# Mutating a nanobody against a Niabella response regulatory domain

The target, from a Niabella response regulatory domain-containing protein: MKKDVLIIEDDNDTGYLVAYVLKGAHYEVRRGASASDLEFELSAKLPDVILLDIMLPDGNGIDLCRKIKKSKLTSHIPVIIMSAHQSGNLEAARADGFINKTFRIMEVIASVKRVC

The starting nanobody: QVQLVESGGGSVQAGGSLRLSCAASGTIDDILVMGWFRQAPGKEREGVAALRILSGKTYYADSVKGRFTVSLDNAKNTVYLQMNSLKPEDTALYYCAALVRFVSSLSDPSLWDYWGQGTQVTVSA

Computed backbone of the complex, before any changes:
């Protein structure tokens, strides 16, 4: 069965390309644009990995990653943080990986493969 | 390892039209964005139009919206800039540029990977 990747990213250009790349690498992909979308998608079906932007319109990805890792229901799910510039507190959030938002296509695939 | 060659520049009177072409060669499968910048004498290079190859989404500077159209011919690996209703303020050296990385902000010339040599557009009053 294909691994299911949940992408939470409010920038449509970023989200489009990341989804396109992962679908081409034979992943199932769901997309959301907000902390609210993350909550909804997690309640619908637990993904195999989450790609999570730090800067969301209704929340902070670092804080959301902490919540994911503290919950017994979701703590097993790898979380890859996506950021343009800020890499501090990734260890404190217990993120499993990091993607700079200035990326080559293969960096996205490699990051997901490393945690799945 | 991408080469970009512009053509189609020239002189026109205000209100006229020109069509610029930019042919890409080399490792063109890596290109994610193609775009146009311009630089008038004494001014900084500024973004004019861009096209994201995979999505087809286009972007325009406010000063050219409604007058300029960027488009792509995948078969020829060529991006075009159709410039209508030209004004003297559009006089500049026009550059084609390409990105082989994802970049969310397309207006900053320092982020672009490859550049053409430029083609002159001159619009007389």
């Amino acid at each position: 069965m294909k691994k299911d990747v949940l992408i939470i990213e409010d920038d449509n250009d970023t989200g489009y390309l990341v989804a396109y790349v992962l679908k081409g690498a034979h992943y199932e992909v769901r997309r959301g644009a907000s902390a609210s979308d993350l909550e909804f998608e997690l309640s619908a079906k637990l993904p195999d990995v989450i790609l999570l932007d730090i800067m969301l319109p209704d929340g902070n990805g670092i804080d959301l990653c902490r919540k994911i890792k503290k919950s017994k229901l979701t703590s097993h799910i790898p979380v890859i943080i996506m950021s343009a510039h800020q890499s501090g507190n990734l260890e404190a959030a217990r993120a499993d990986g990091f993607i700079n938002k200035t990326f080559r296509i293969m960096e996205v695939i490699a990051s997901v493969k490393r945690v799945c | 390892q991408v080469q970009l060659v512009e053509s189609g520049g020239g002189s026109v009177q205000a209100g006229g039209s020109l069509r610029l072409s930019c042919a890409a060669s080399g490792t063109i499968d890596d290109i994610l964005v193609m775009g146009w910048f311009r630089q008038a004498p004494g001014k900084e290079r500024e973004g004019v139009a861009a096209l994201r190859i995979l999505s087809g989404k286009t972007y325009y500077a406010d000063s050219v919206k409604g007058r300029f159209t960027v488009s792509l011919d995948n078969a020829k690996n060529t991006v075009y800039l159709q410039m209508n209703s030209l004004k003297p303020e559009d006089t500049a050296l026009y550059y084609c540029a390409a990105l082989v990385r994802f970049v969310s902000s397309l207006s900053d010339p320092s982020l672009w990977d490859y550049w053409g040599q430029g083609t002159q557009v001159t619009v007389s009053a």

The site comprised target Asp13, Thr14, Tyr16, Leu17, Tyr20 and Ile105 in helices, with Asp11 and Lys101 through Arg104 in loops. Numbering is sequential along each chain, with no antibody scheme.

In the binder's CDR2, Arg52, Lys57 and Tyr59 converged on target Asp13, while Leu54 and Ser55 met the target's tyrosines. Leu32 of CDR1 rested on target Ile105. In CDR3, Arg101 lay against target Thr102, and Phe102 spanned the target's helix and loop. Nothing was measured: all structures and effects on binding were computed.

## Round 1

The first variant had leucine in place of Lys57 and methionine in place of Arg101. The lysine had formed a salt bridge with target Asp13, and the arginine had leaned on target Thr102. Predicted affinity decreased, and the start remained the working design. No reliable pose emerged; losing the salt bridge may have mattered, but the mutations were not separated.

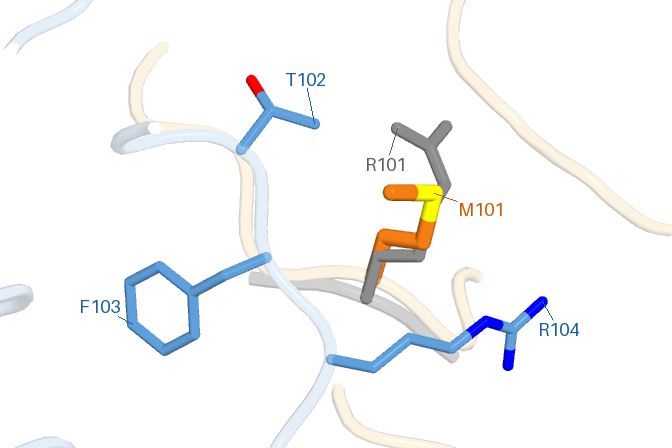
Methionine (orange) in place of binder Arg101 (gray), with target Thr102, Phe103 and Arg104 (blue). These views use one predicted model apiece and draw its polar contacts as dashes; the text goes by what most predictions agree on, which may be fewer bonds.

## Round 2

Next came isoleucine in place of Tyr59, which hydrogen-bonded to target Asp13, and glutamine in place of Val100, which grazed target Arg104. The pair was predicted to be damaging and was dropped. Its placement was uncertain. Isoleucine lacks tyrosine's hydroxyl, although either mutation could have been responsible.

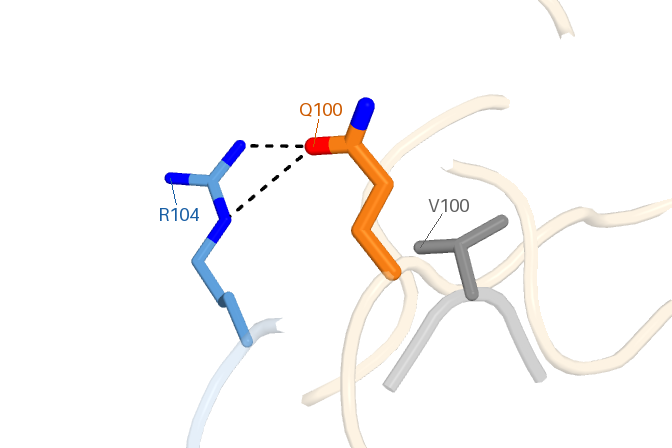
Glutamine in place of binder Val100, beside target Arg104.

## Round 3

Isoleucine in place of Val103 enlarged a binder residue that only brushed target Thr102. Predicted affinity fell, so valine stayed. The variant had no dependable pose, and so marginal a contact did not explain the loss.

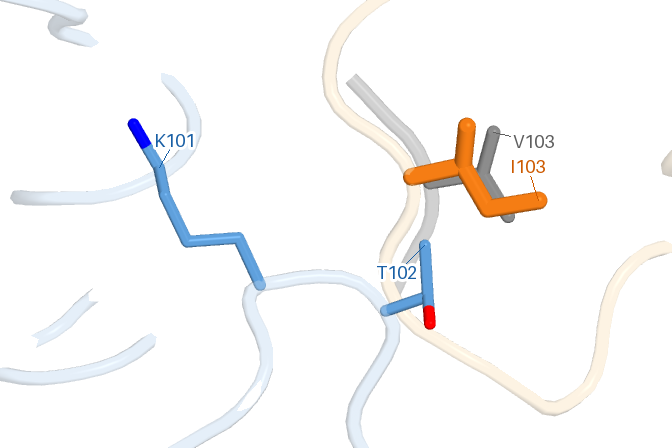
Isoleucine in place of binder Val103, near target Lys101 and Thr102.

## Round 4

Glutamine was tried in place of Ser55, which sat against target Tyr16. This was predicted to be advantageous, and the variant became the working design. Gln55 met the same tyrosine, its longer side chain perhaps covering more of the ring.

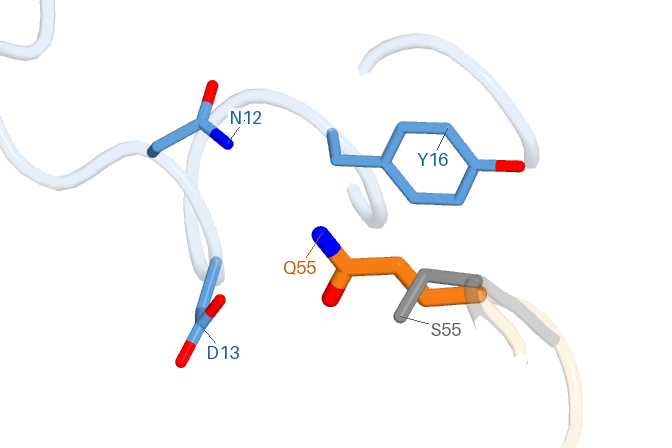
Glutamine in place of binder Ser55, with target Asn12, Asp13 and Tyr16.

## Round 5

Isoleucine in place of Arg101 altered the binder's contact with target Thr102. Predicted affinity decreased sharply, and arginine was retained. The complex could not be modelled with confidence. The position may need a positive charge, a long flexible chain, or both.

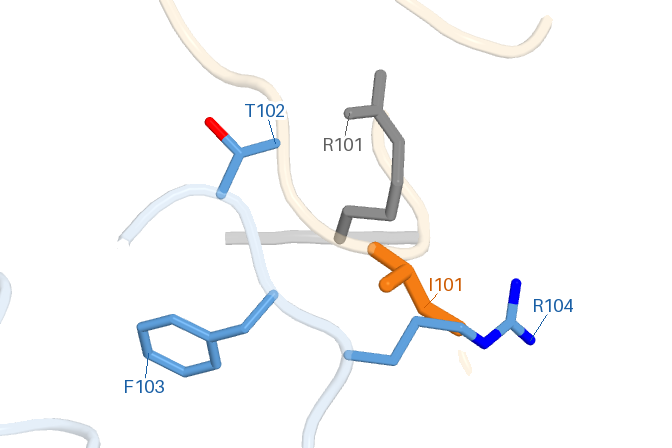
Isoleucine in place of binder Arg101, overlaid on the earlier pose by target Thr102, Phe103 and Arg104.

## Round 6

This round combined asparagine in place of Arg101 with methionine in place of Phe102. The arginine had touched target Thr102; the phenylalanine had nestled against target Asp13, Thr14, Leu17 and Phe103, sharing a backbone hydrogen bond with the last. The combination was predicted to be severely damaging and was discarded. No convincing pose was found. Removing so well surrounded a ring was a plausible cause, though asparagine may have contributed.

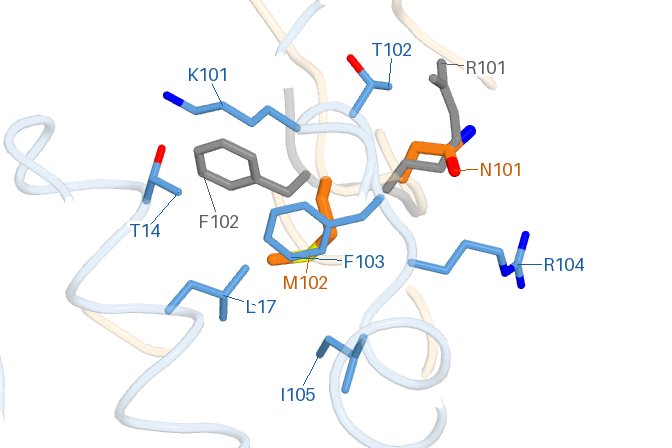
Asparagine and methionine in place of binder Arg101 and Phe102, overlaid on the earlier pose near target Thr14, Leu17, Thr102 and Phe103.

## Round 7

Valine in place of Leu54 shortened a side chain resting on target Tyr20. Predicted affinity increased greatly, and the mutation joined Gln55 in the working design.

Val54 contacted target Tyr16 and Leu17 as well as Tyr20. Binder Gln55 gained a hydrogen bond to the backbone of target Asp13, and binder Lys57 now packed against that aspartate. The compact side chain probably let CDR2 settle closer to the helix while keeping a hydrophobic face on this aromatic and aliphatic patch.

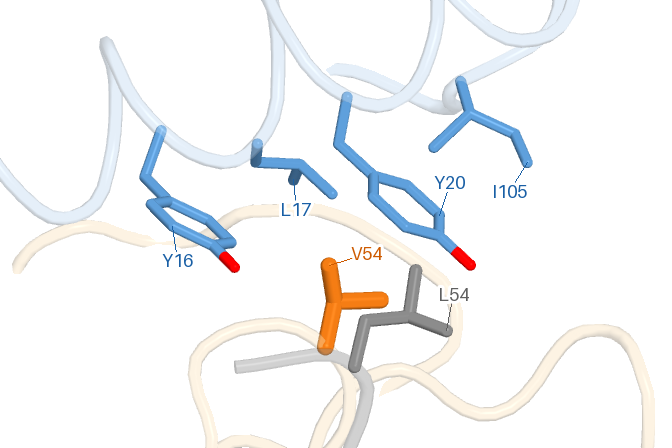
Valine in place of binder Leu54, with target Tyr16, Leu17, Tyr20 and Ile105.

## Round 8

Serine returned in place of Gln55, which had reached both target Tyr16 and the Asp13 backbone. The reversion was predicted to be damaging, so glutamine stayed. Ser55 still touched the tyrosine but lost the hydrogen bond, and binder Lys57 lost its packing against target Asp13. Serine was presumably too short to span the gap.

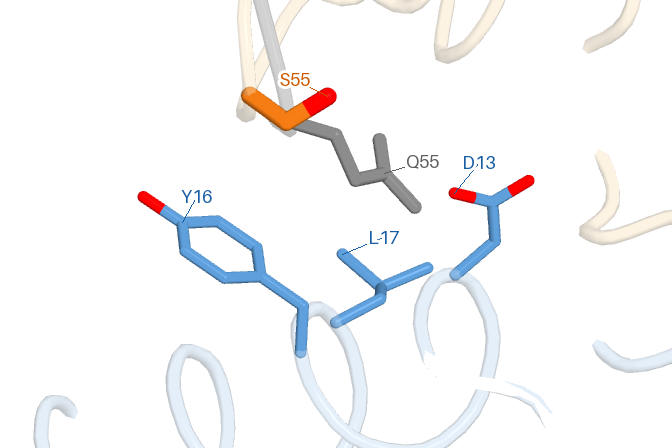
Serine in place of binder Gln55, near target Asp13, Tyr16 and Leu17.

## Round 9

Valine in place of Gln55 came with histidine in place of Val100. The glutamine had engaged target Asp13 and Tyr16, while Val100 had skimmed target Arg104. A large decrease in predicted affinity left the working design unchanged.

His100 lay more fully against target Arg104. Val55 touched target Asp13 but lost the hydrogen bond and the Tyr16 contact, and binder Lys57 again lost its packing. These CDR2 losses may have outweighed any gain, though histidine could itself have been unfavorable.

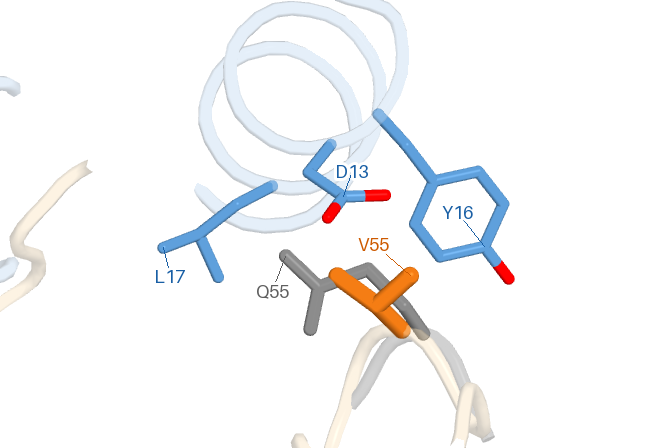
Valine in place of binder Gln55, with target Asp13, Tyr16 and Leu17.

## Round 10

Leucine went in place of both Val54, which contacted target Tyr16, Leu17 and Tyr20, and Val100, at the fringe of target Arg104. This was predicted to be highly damaging, and both valines were kept. The pose was unresolved. Undoing round 7 could have accounted for the loss, leaving the effect of Leu100 unknown.

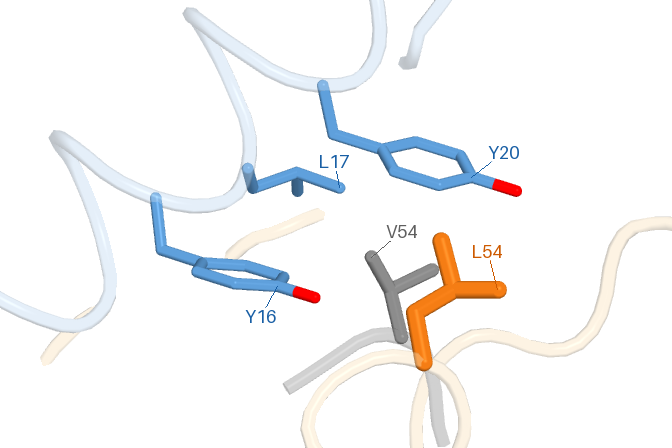
Leucine in place of binder Val54, beside target Tyr16, Leu17 and Tyr20.

## Round 11

The next variant carried tryptophan in place of Val100 and glutamine in place of Arg101. The valine had grazed target Arg104, and the arginine by now lay against target Thr102 and Phe103. Predicted affinity dropped steeply, and neither mutation was kept.

For all its bulk, Trp100 still scarcely reached target Arg104, while Gln101 contacted that arginine instead of Thr102 and Phe103. Giving up those loop contacts, or the charge, may have been the cost.

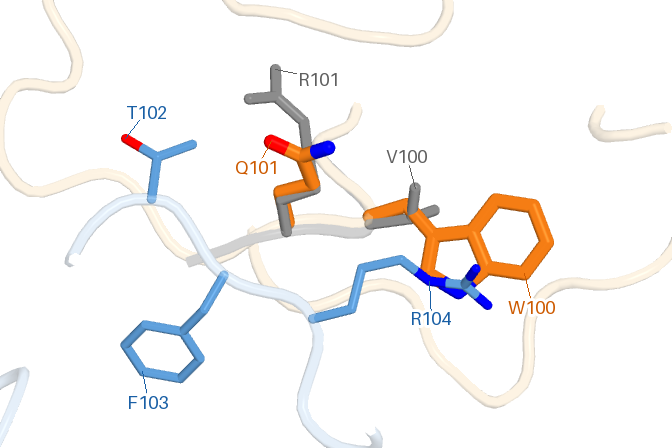
Tryptophan and glutamine in place of binder Val100 and Arg101, with target Thr102, Phe103 and Arg104.

## Round 12

Serine in place of Lys57 was paired with lysine in place of Arg101. Lys57 had packed and formed a salt bridge with target Asp13; Arg101 had touched target Thr102 and Phe103. Together they were predicted to be advantageous, and both entered the working design.

Ser57 hydrogen-bonded to target Asp13, while binder Tyr59 ceased to. Binder Lys101 kept the positive charge and the contact with target Thr102. With binder Arg52 already countering the aspartate's charge, a small hydrogen-bond donor may have sufficed at 57, but neither mutation could be credited alone.

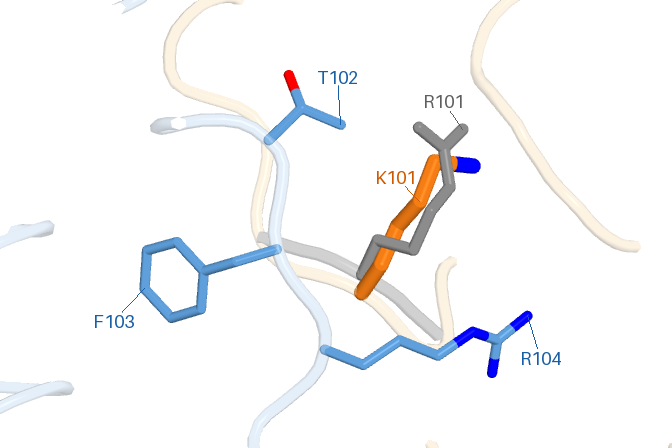
Lysine in place of binder Arg101, near target Thr102, Phe103 and Arg104.

## Round 13

Threonine in place of Gln55 accompanied serine in place of Phe102. The glutamine had engaged target Asp13 and Tyr16, and the phenylalanine target Asp13, Thr14, Leu17 and Phe103. Predicted affinity decreased greatly, and the pair was set aside. No trustworthy pose remained. Lost reach at 55 and lost aromatic surface at 102 were both plausible causes.

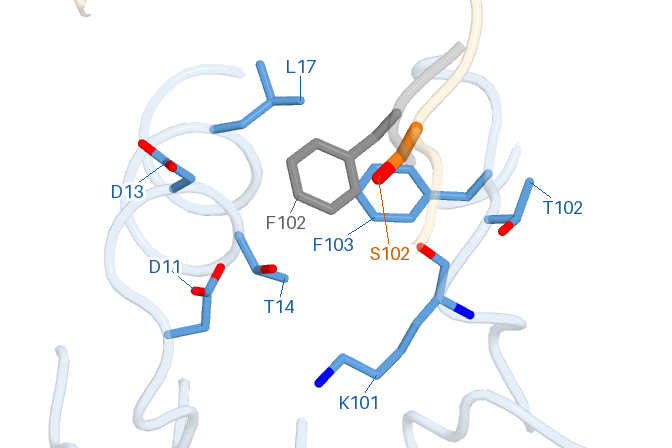
Serine in place of binder Phe102, overlaid on the earlier pose with target Asp13, Thr14, Leu17 and Phe103.

## Round 14

This round put asparagine in place of Arg52, the salt-bridge partner of target Asp13, and tryptophan in place of Gln55, which bonded to that aspartate's backbone and touched target Tyr16. The mutations were predicted to be very damaging and were not carried forward. The binding geometry was uncertain, but asparagine cannot form a salt bridge, and tryptophan may have crowded the helix.

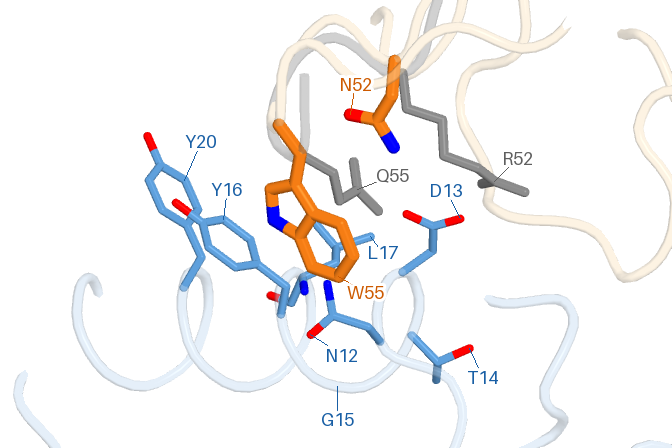
Asparagine and tryptophan in place of binder Arg52 and Gln55, overlaid on the earlier pose near target Asp13, Tyr16 and Leu17.

## Round 15

Arginine was tried in place of Val103, which lightly touched target Thr102. Predicted affinity fell markedly, so valine remained. Arg103 packed against the threonine, but the binder shifted and its Gln55 lost packing against target Asp13. Accommodating the long, charged side chain apparently disturbed the fit elsewhere.

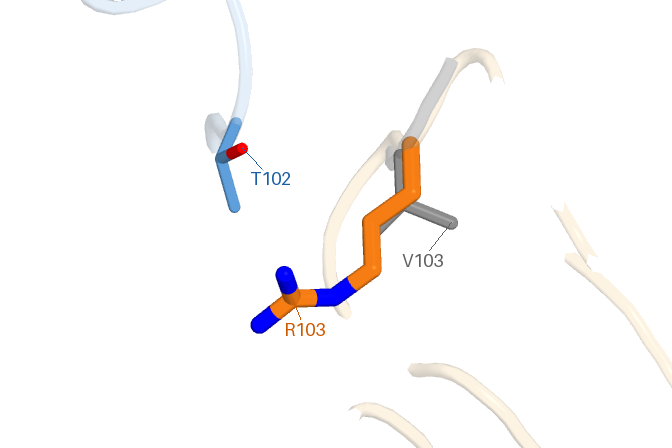
Arginine in place of binder Val103, beside target Thr102.

## Round 16

Leucine in place of Phe102 changed the residue lying among target Asp13, Thr14, Leu17 and Phe103. This single mutation was predicted to be severely damaging, and phenylalanine stayed. There was no reliable pose to inspect, but hydrophobicity alone seemed insufficient; the site probably favored the broad, flat ring.

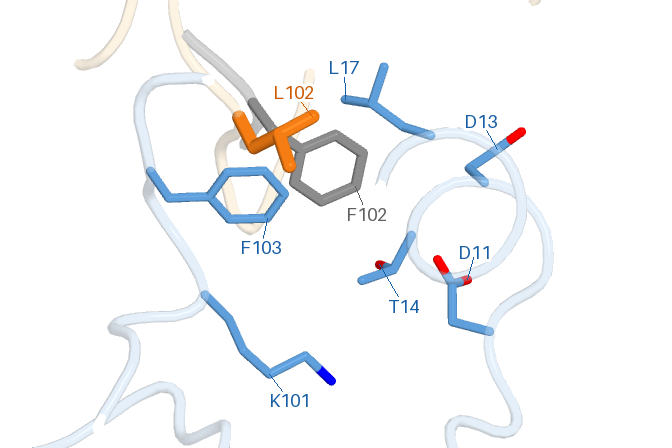
Leucine in place of binder Phe102, overlaid on the earlier pose with target Asp13, Thr14, Leu17 and Phe103.

## The final design and what the target favors

The best design overall came from round 12: QVQLVESGGGSVQAGGSLRLSCAASGTIDDILVMGWFRQAPGKEREGVAALRIVQGSTYYADSVKGRFTVSLDNAKNTVYLQMNSLKPEDTALYYCAALVKFVSSLSDPSLWDYWGQGTQVTVSA

It carried Val54, Gln55, Ser57 and Lys101 as its mutations. Its predicted affinity was far above that of the start, and its interface was modelled with confidence.

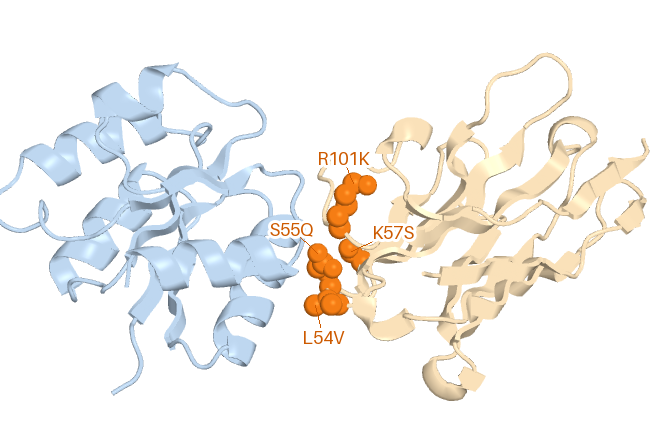
The final complex, with the target pale blue, the binder pale orange and side chains differing from the start as orange spheres.

Along the target helix, the predictions favored a compact hydrophobic residue at binder position 54, against target Tyr16, Leu17 and Tyr20. Around target Asp13 they favored polar partners from the binder: Gln55 reaching its backbone, Arg52 forming a salt bridge and Ser57 a hydrogen bond, although positions 52 and 57 were never varied alone.

Toward the target loop, they favored the binder's aromatic Phe102, with its backbone bond to target Phe103, and a long, positively charged residue at binder position 101. Binder Leu32 kept its contact with target Ile105 but went untested.

The predictions argued against shortening binder residue 55, neutralizing 101, removing the ring at 102 or enlarging 103. Replacements of binder Val100 also fared poorly, though always alongside another mutation.